Q: How does an antibody grip a surface of loops where prolines and phenylalanines sit beside charged glutamates and an arginine? The target is a MIP18 family-like domain-containing protein from Sulfolobaceae.

Its sequence is: MGEDLDLIEALSHVIEPESGVPAVKLGLLRIERSEKLRIIYTPPSPFVPPILVIKVAMDIARRIQGAEVIVERYFLGKEINERIKRLGNNGSI

The starting antibody Fv is: VH: EVQLVQSGAEVKKPGSSVKVSCKASGGNYIQLAASWVRQAPGQGLEWMGGINLIQGTPNYAQKFQGRVTITADESTSTAYMELSSLRSEDTAVYYCARLLVPIDNLEQLTMSWGQGTLVTVSS VL: NFMLTQPHSVSESPGKTVTISCTRSSGNIGLHYFYWYQQRPGSAPTTVIYRGDKRPSGVPDRFSGSIDSSSNSASLTISGLKTEDEADYYCQSHDYLKDELVFGGGTKLTVL

Predicted starting complex, target first:
């Protein structure tokens, strides 16, 4: 549907910092639809510095209004997810 | 404080295999990855591969692809490295190295090293 | 893949300062964590710098690390050299996309 194409287009602007390649092309993003749109970010390895993981996650949150952004399979995932949730609750990106 | 204890030295014949273990104990750490690094006599450190302990996925250096297998047993906190088709050039000390972070300081990602395991390959 | 290049050897007198360089051939050195290891003969390596410029507990403050993004290099600096600092020193970085570790060739430090 047209909303899926718009979503994929918006996510294509989320860039992985080392390679300069869209995170979606690297297979780092997953879209889940249930009661709520969720964008799942899985960092490529445990060696990604947390500040870069936060940068990508916040870039997703800024571009996809109303979506829940979840960092998965990362040792600081819970802390990062709570931080992003608070920023979304404040209504500003 | 975390301790990494490796299995003992081995003497092997060419064409055989060796399996080295590395058990982690002690300390309040999250363990992120286990790597295997070897050092031939008089030579530098050479990464062989590792296993991501968050996802359980191994990754191998291209030089060792097809000869090395790295596994982990979470219930015993033990990682294993098996190297097959041994040659005399595989004579080295094999180190287990773990990427870990203290629970009380999640910014302190550091590498802890096992004592090393000498593997000698001779006929 | 990238390489980390270190000088093969360095030497300096006790009490003086030495700097060991490590240059990354490709990719931005500042986007990856960076480590320095000390290895004395017959011993396992030990970490002297983590995350480019941090010291583990128990490492003297005369050891310091730095990253220079413009030259894509790292430096280990040891001030107030002691004879016990004579060892091999390895830099190490990570390719976080490929989940691979890369070690420099090592630098033999001689304290004369």
């Amino acid at each position: 549907m047209g909303e899926d194409l718009d979503l994929i287009e918006a996510l294509s602007h989320v860039i992985e910092p080392e390679s300069g390649v869209p995170a979606v092309k690297l297979g780092l993003l997953r879209i889940e639809r249930s009661e709520k749109l969720r964008i799942i970010y899985t960092p490529p390895s445990p060696f990604v510095p947390p500040i870069l993981v936060i940068k990508v996650a916040m870039d997703i949150a800024r571009r996809i209004q109303g979506a829940e952004v979840i960092v998965e399979r990362y040792f600081l995932g819970k802390e990062i997810n709570e931080r992003i949730k608070r920023l979304g609750n404040n209504g500003s990106i | 404080e975390v301790q990494l204890v490796q299995s003992g030295a081995e003497v092997k014949k060419p064409g055989s295999s060796v399996k080295v273990s590395c058990k982690a104990s002690g300390g309040n750490y999250i363990q992120l990855a286990a790597s295997w690094v070897r050092q031939a006599p008089g030579q530098g450190l050479e990464w062989m591969g590792g296993i991501n302990l968050i996802q359980g996925t191994p990754n191998y250096a291209q030089k060792f692809q097809g000869r090395v297998t790295i596994t982990a047993d979470e219930s015993t906190s033990t990682a294993y490295m098996e190297l097959s088709s041994l040659r005399s050039e595989d004579t080295a000390v094999y180190y287990c190295a773990r990427l870990l972070v203290p629970i009380d300081n999640l910014e302190q990602l550091t590498m802890s090293w096992g004592q090393g395991t000498l593997v000698t390959v001779s006929s | 893949n990238f390489m980390l290049t270190q000088p093969h050897s360095v030497s300096e007198s006790p009490g003086k300062t030495v700097t060991i360089s490590c240059t990354r051939s490709s990719g931005n050195i500042g986007l990856h964590y960076f480590y320095w290891y000390q290895q004395r003969p017959g011993s396992a390596p030990t970490t002297v710098i983590y995350r480019g410029d941090k010291r583990p507990s128990g490492v003297p403050d005369r050891f310091s690390g730095s990253i220079d993004s413009s030259s894509n290099s790292a430096s280990l600096t040891i001030s107030g050299l002691k004879t016990e600092d004579e060892a091999d020193y390895y830099c190490q970085s990570h390719d976080y996309l490929k989940d691979e570790l890369v070690f420099g060739g090592g630098t033999k430090l001689t304290v004369l």

A: It has to cover the greasy rings while leaving polar groups access to water or a partner. Every structure and outcome here is computed, and none is measured. Antibody residues are marked heavy or light and numbered sequentially along each chain. Each mutant is compared with the baseline, the best design so far.

Q: What does heavy Ala33His + heavy Glu107Leu do?

A: It is predicted to bind more tightly and becomes the baseline. In CDR-H1, alanine touches only target Phe47, while histidine also reaches Pro46. In CDR-H3, a glutamate with no steady contact gives way to a leucine that grazes target Pro50 and Leu76. Better coverage of nonpolar surface may explain the gain, but neither mutation can be credited alone.

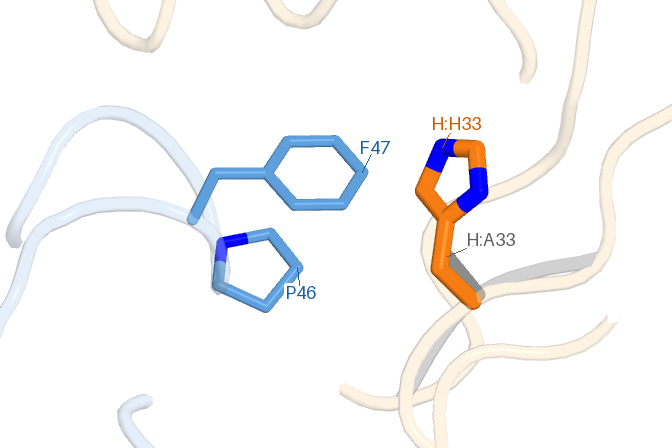
Heavy Ala33His beside target Pro46 and Phe47, with the old side chain gray, the new one orange and the target residues blue. Dashes in these pictures mark polar contacts in a single prediction; the description keeps to bonds found in a majority of the models.

Q: And heavy Asn52Leu + light Leu97Val?

A: This mutant is predicted to bind far more weakly. In the baseline, the CDR-H2 asparagine rests on target Pro46, and the CDR-L3 leucine on target Glu16, Glu18 and Pro44. Valine may be too short there, but the mutant cannot be placed reliably, so its contacts are unknown.

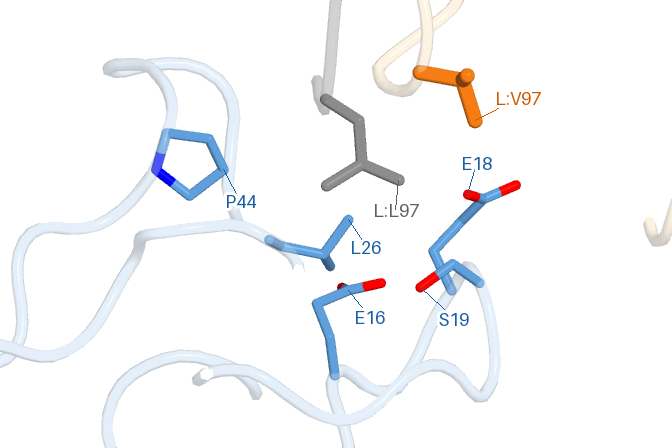
Light Leu97Val, overlaid on the baseline pose, near target Glu16, Glu18 and Pro44.

Q: How does heavy Leu32His + heavy Asn52Arg fare?

A: Weaker binding is predicted. The CDR-H1 histidine keeps leucine's contact with target Phe75 and adds Pro46, while arginine stays on Pro46 and hydrogen-bonds to the target's Pro44 backbone. Packing grows elsewhere too, but heavy Gln55 loses a hydrogen bond to the backbone of target Arg73. That loss, or the cost of burying polar groups, may outweigh the additions.

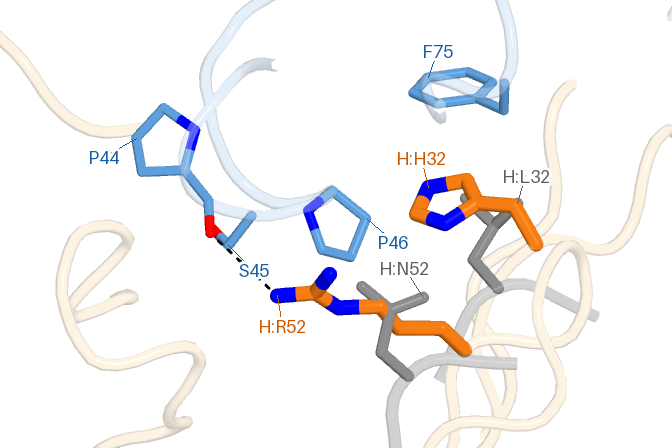
Heavy Leu32His + heavy Asn52Arg with target Pro44, Pro46 and Phe75.

Q: What about heavy Leu107Phe + light Leu97Tyr?

A: The pair is predicted to bind much more weakly, and no dependable pose emerges. Heavy Leu107 only skims the target, whereas light Leu97 fits against target Glu16, Glu18 and Pro44. A bulky ring seems harder to accommodate at the light position.

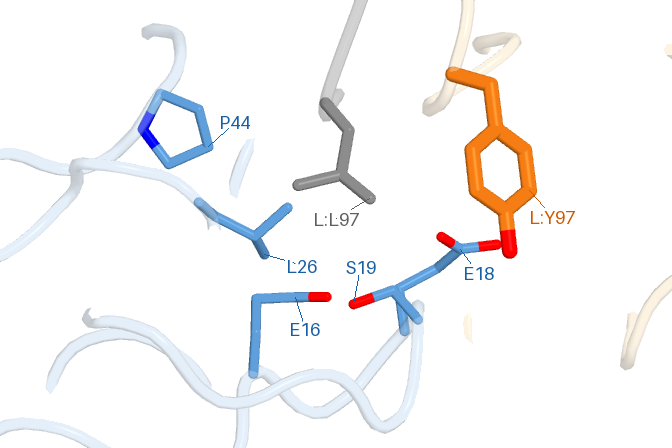
Light Leu97Tyr, overlaid on the baseline pose, near target Glu16, Glu18 and Pro44.

Q: What happens with heavy His33Tyr + heavy Asn52Asp?

A: It is predicted to bind more weakly. Tyrosine retains target Phe47 but loses histidine's contact with Pro46, and aspartate only brushes target Ser45 and Pro46. Light Leu97 also slips off target Glu18. Both mutated positions loosen around the same proline, a plausible cause.

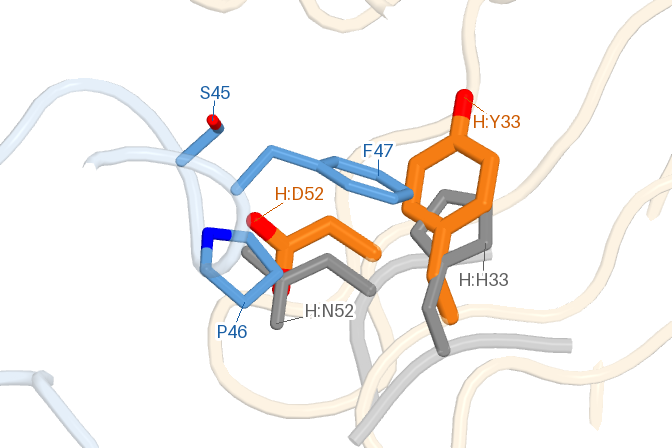
Heavy His33Tyr + heavy Asn52Asp with target Ser45, Pro46 and Phe47.

Q: And light Gly27Tyr + light Tyr96Met?

A: The prediction is weaker binding, in a different pose. Light Tyr96, in CDR-L3, lies against target Glu16, Glu18, Pro44, Phe47, Val48, Pro49 and Leu52. It hydrogen-bonds to Glu16 and the Glu18 backbone, and through its own backbone to target Ser45. Methionine, lacking both ring and hydroxyl, touches Pro44 and makes a backbone hydrogen bond to target Arg73. The CDR-L1 mutation merely trades a faint contact with target Glu18 for one with Leu26, so losing light Tyr96 is the likelier cause.

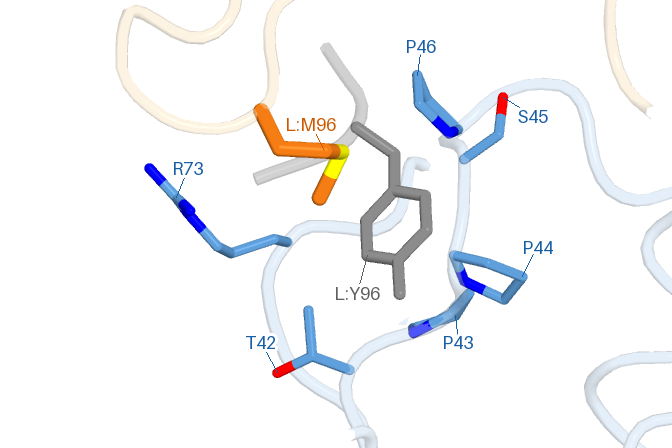
Light Tyr96Met, with the baseline antibody overlaid on the mutant's pose, near target Pro44, Ser45 and Arg73.

Q: What comes of light Tyr33Ile + light Phe34Leu?

A: Binding is predicted to be far weaker, with no reliable placement. In the baseline's CDR-L1, the tyrosine lies on target Pro49 and Pro50, and aromatic faces generally suit proline rings. The phenylalanine has no steady target contact but may support the loop. Either loss could matter.

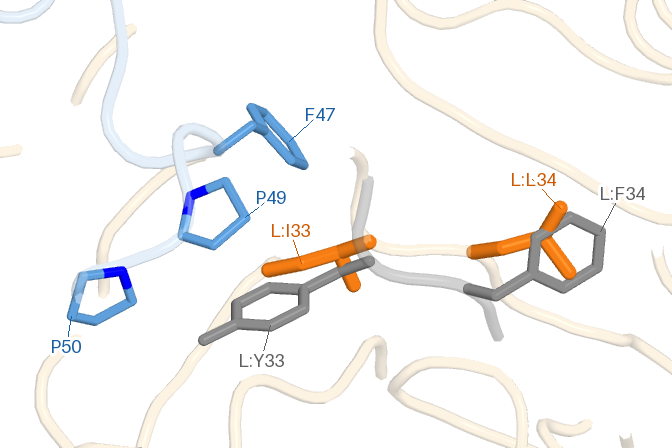
Light Tyr33Ile + light Phe34Leu with target Phe47, Pro49 and Pro50.

Q: How about heavy Leu106Ile + light Leu97Lys?

A: This one is predicted to bind far more weakly, and its pose is uncertain. The baseline's heavy Leu106, in CDR-H3, meets target Leu76, and isoleucine's different branching could disturb that fit. Lysine might seem suited to target Glu16 and Glu18, but any attraction may fail to repay the loss of leucine's packing.

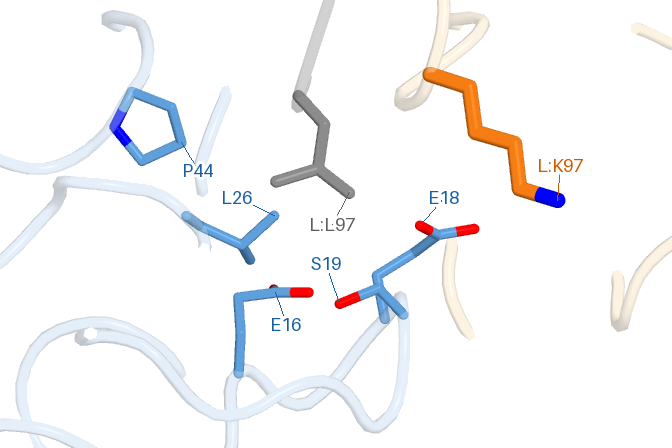
Light Leu97Lys, overlaid on the baseline pose, near target Glu16, Glu18 and Pro44.

Q: What does heavy Leu107Phe + light Gly27Ala give?

A: Predicted binding is about the same, so the baseline stays. Phenylalanine settles against target Leu76, which leucine only grazes, and alanine loses glycine's faint contact with target Glu18. Tolerance of this phenylalanine points to light Leu97Tyr as the problem in the earlier pairing.

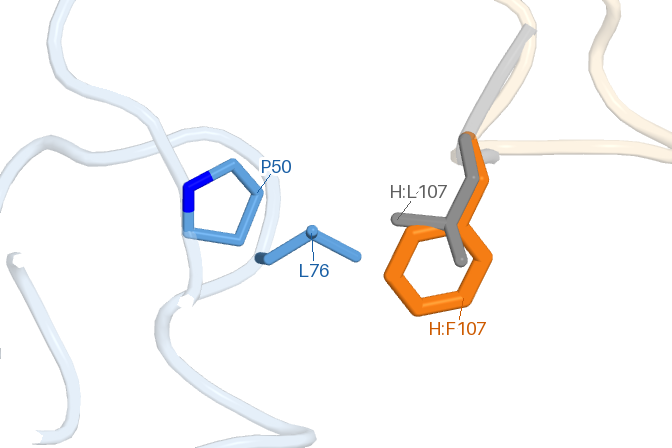
Heavy Leu107Phe with target Pro50 and Leu76.

Q: And light Leu31His + light Tyr96Leu?

A: Much weaker binding is predicted. The CDR-L1 histidine preserves contact with target Leu52, but leucine at light 96 keeps only target Glu18 and none of tyrosine's hydrogen bonds. Light Leu97 also leaves target Glu16 and Glu18, and heavy Asn52 leaves target Pro46. This suggests that the tyrosine helps seat other parts of the interface.

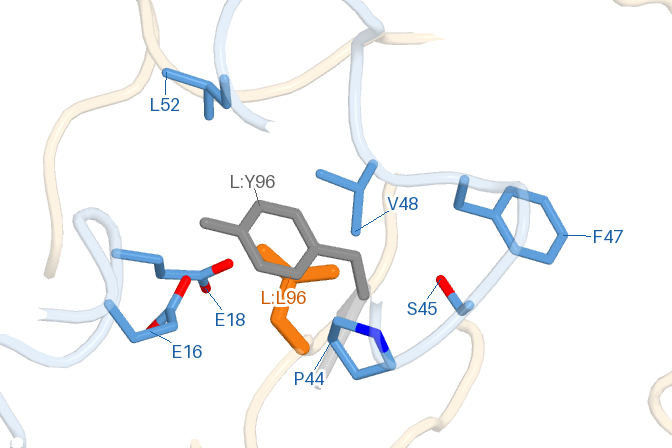
Light Tyr96Leu among target Glu16, Glu18, Pro44, Phe47 and Leu52.

Q: What is the result of heavy Ile30Arg + heavy Gln55Arg?

A: The mutant is predicted to bind more tightly, and both mutations carry forward. In CDR-H1, isoleucine has no steady contact, whereas arginine hydrogen-bonds to the backbone of target Phe75. Heavy Ile54 gains packing there too. In CDR-H2, the other arginine still lies against target Arg73, but loses glutamine's hydrogen bonds and brings like charges together. Heavy Arg30 looks the more helpful, though the pair does not separate them.

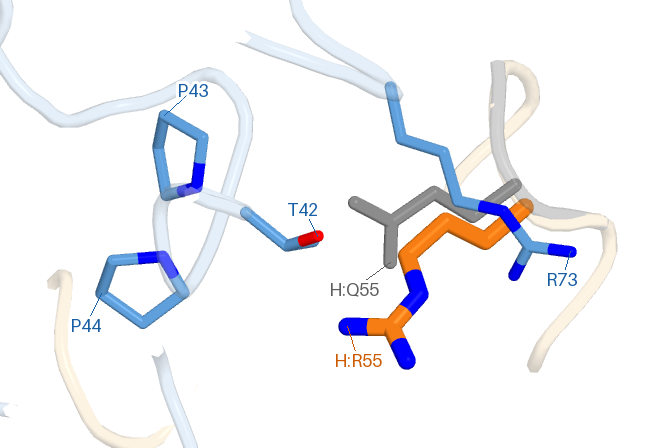
Heavy Gln55Arg with target Thr42, Pro43, Pro44 and Arg73.

Q: What about heavy Pro58Thr + light Phe34Tyr?

A: Predicted binding is essentially unchanged, and neither mutation is kept. These CDR-H2 and CDR-L1 positions make no steady target contact before or after. Heavy Ile54 and Val101 lose their packing against target Phe75, at no apparent net cost.

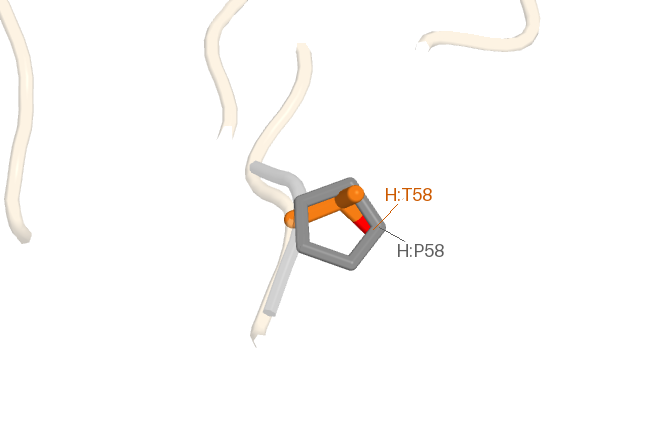
Heavy Pro58Thr, with no target residue near enough to draw.

Q: How does light Leu97Ile + light Glu100Arg do?

A: It is predicted to bind more weakly. Leucine touches target Glu16, Glu18, Ser19 and Pro44 in this baseline, while isoleucine keeps only Glu16, although light Leu31 picks up Glu18. Nearby in CDR-L3, arginine loses glutamate's glancing contact with target Phe47. Since leucine and isoleucine are isomers, shape seems to matter at light 97 beyond greasiness alone.

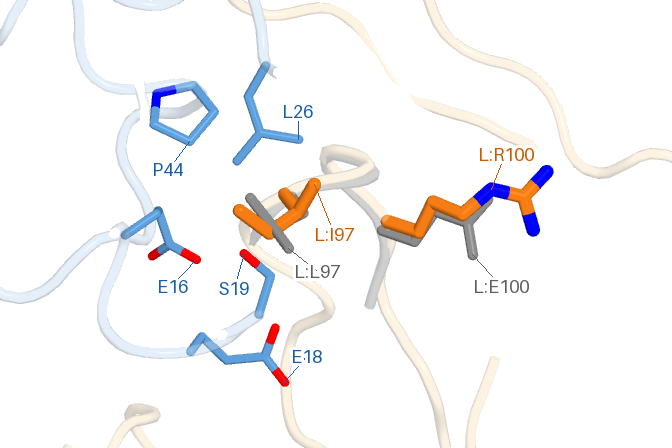
Light Leu97Ile + light Glu100Arg with target Glu16, Glu18, Ser19 and Pro44.

Q: And heavy Asn52Asp + heavy Ile103Leu?

A: Tighter binding is predicted, making this the baseline. Aspartate rests on target Pro46 as asparagine does, and heavy 103, in CDR-H3, has no steady contact either way. Elsewhere, heavy Arg30 gains packing against target Phe75, and heavy Arg55 a hydrogen bond to the target's Arg73 backbone. The same aspartate appears in the unfavorable pairing with heavy His33Tyr. Here it has heavy His33 and the added arginines for company, and may help orient heavy Arg55, but its own contribution is not isolated.

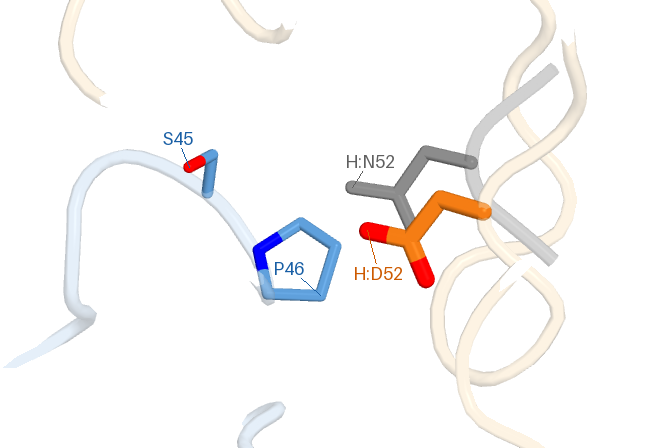
Heavy Asn52Asp with target Ser45 and Pro46.

Q: What follows from heavy Arg55Gln + light Leu101Lys?

A: This pair is predicted to bind far more weakly. Glutamine keeps the packing and hydrogen bond at target Arg73 and removes the like-charge pairing, but loses arginine's bond to the target's Pro43 backbone. In CDR-L3, leucine sits against target Phe47, which lysine hardly reaches. Putting a charge by that ring is probably costly, though both mutations may contribute.

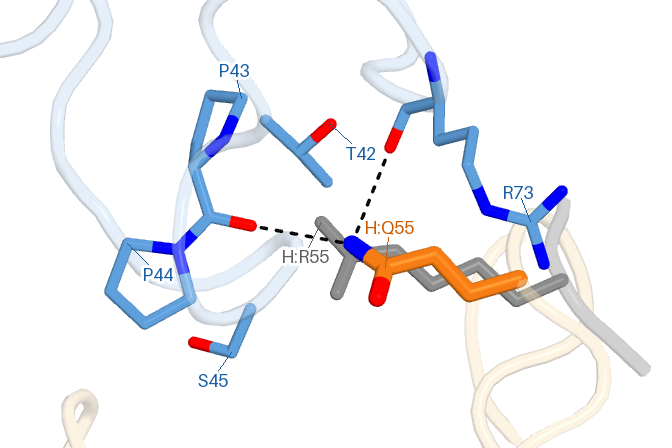
Heavy Arg55Gln with target Pro43, Pro44 and Arg73.

Q: What about light Tyr96Phe + light Leu97Asp?

A: Far weaker binding is predicted, without a trustworthy pose. Phenylalanine lacks the hydroxyl that lets tyrosine bond to target Glu16 and the Glu18 backbone. Aspartate would replace leucine's packing with a negative charge beside those glutamates. Either could explain the result.

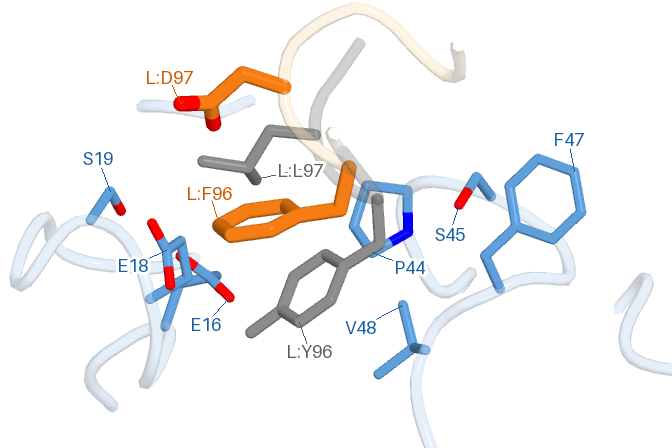
Light Tyr96Phe + light Leu97Asp, overlaid on the baseline pose, near target Glu16, Glu18, Pro44 and Phe47.

Q: Which design comes out best overall?

A: The one carrying Ile30Arg + Ala33His + Asn52Asp + Gln55Arg + Ile103Leu + Glu107Leu, all in the heavy chain. It is predicted to bind far more tightly than the start. In its confidently modelled interface, heavy Arg30 also forms a salt bridge with target Glu79, while heavy His33 contacts only target Phe47.

Its sequence is: VH: EVQLVQSGAEVKKPGSSVKVSCKASGGNYRQLHASWVRQAPGQGLEWMGGIDLIRGTPNYAQKFQGRVTITADESTSTAYMELSSLRSEDTAVYYCARLLVPLDNLLQLTMSWGQGTLVTVSS VL: NFMLTQPHSVSESPGKTVTISCTRSSGNIGLHYFYWYQQRPGSAPTTVIYRGDKRPSGVPDRFSGSIDSSSNSASLTISGLKTEDEADYYCQSHDYLKDELVFGGGTKLTVL

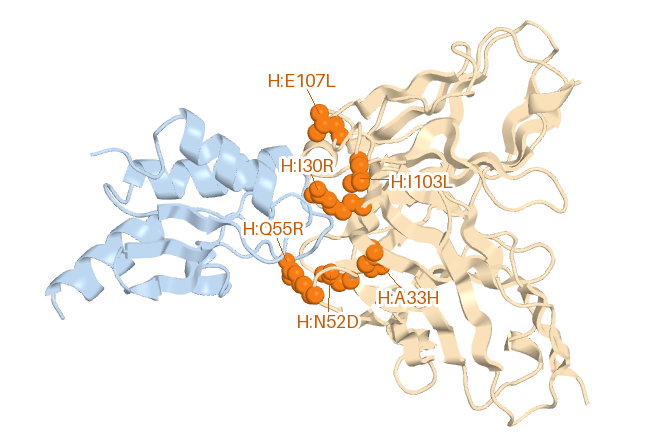
The whole final complex, with the target pale blue, the antibody pale orange and side chains that differ from the start as orange spheres.

Q: So what does this target want from a binder?

A: The predictions favor keeping the light chain's core: Tyr96 to combine ring packing with hydrogen bonds, Leu97 against target Glu16, Glu18 and Pro44, light Tyr33 over target Pro49 and Pro50, and a nonpolar light Leu101 on target Phe47.

On the heavy chain, they favor His33 against that same phenylalanine, Leu32 and a compact Asp52 by target Pro46, and Leu106 on target Leu76. Arginines at heavy 30 and 55 offer the reach to bond with the target's backbone, and the aspartate is favored only in their company. Heavy 107 appears to accept leucine or phenylalanine.

The predictions argue against removing the ring at light 96, changing the shape of light 97, or swapping packed leucines for charges, even beside an opposite charge. Because every mutation comes paired with another, these preferences for single positions remain inferences.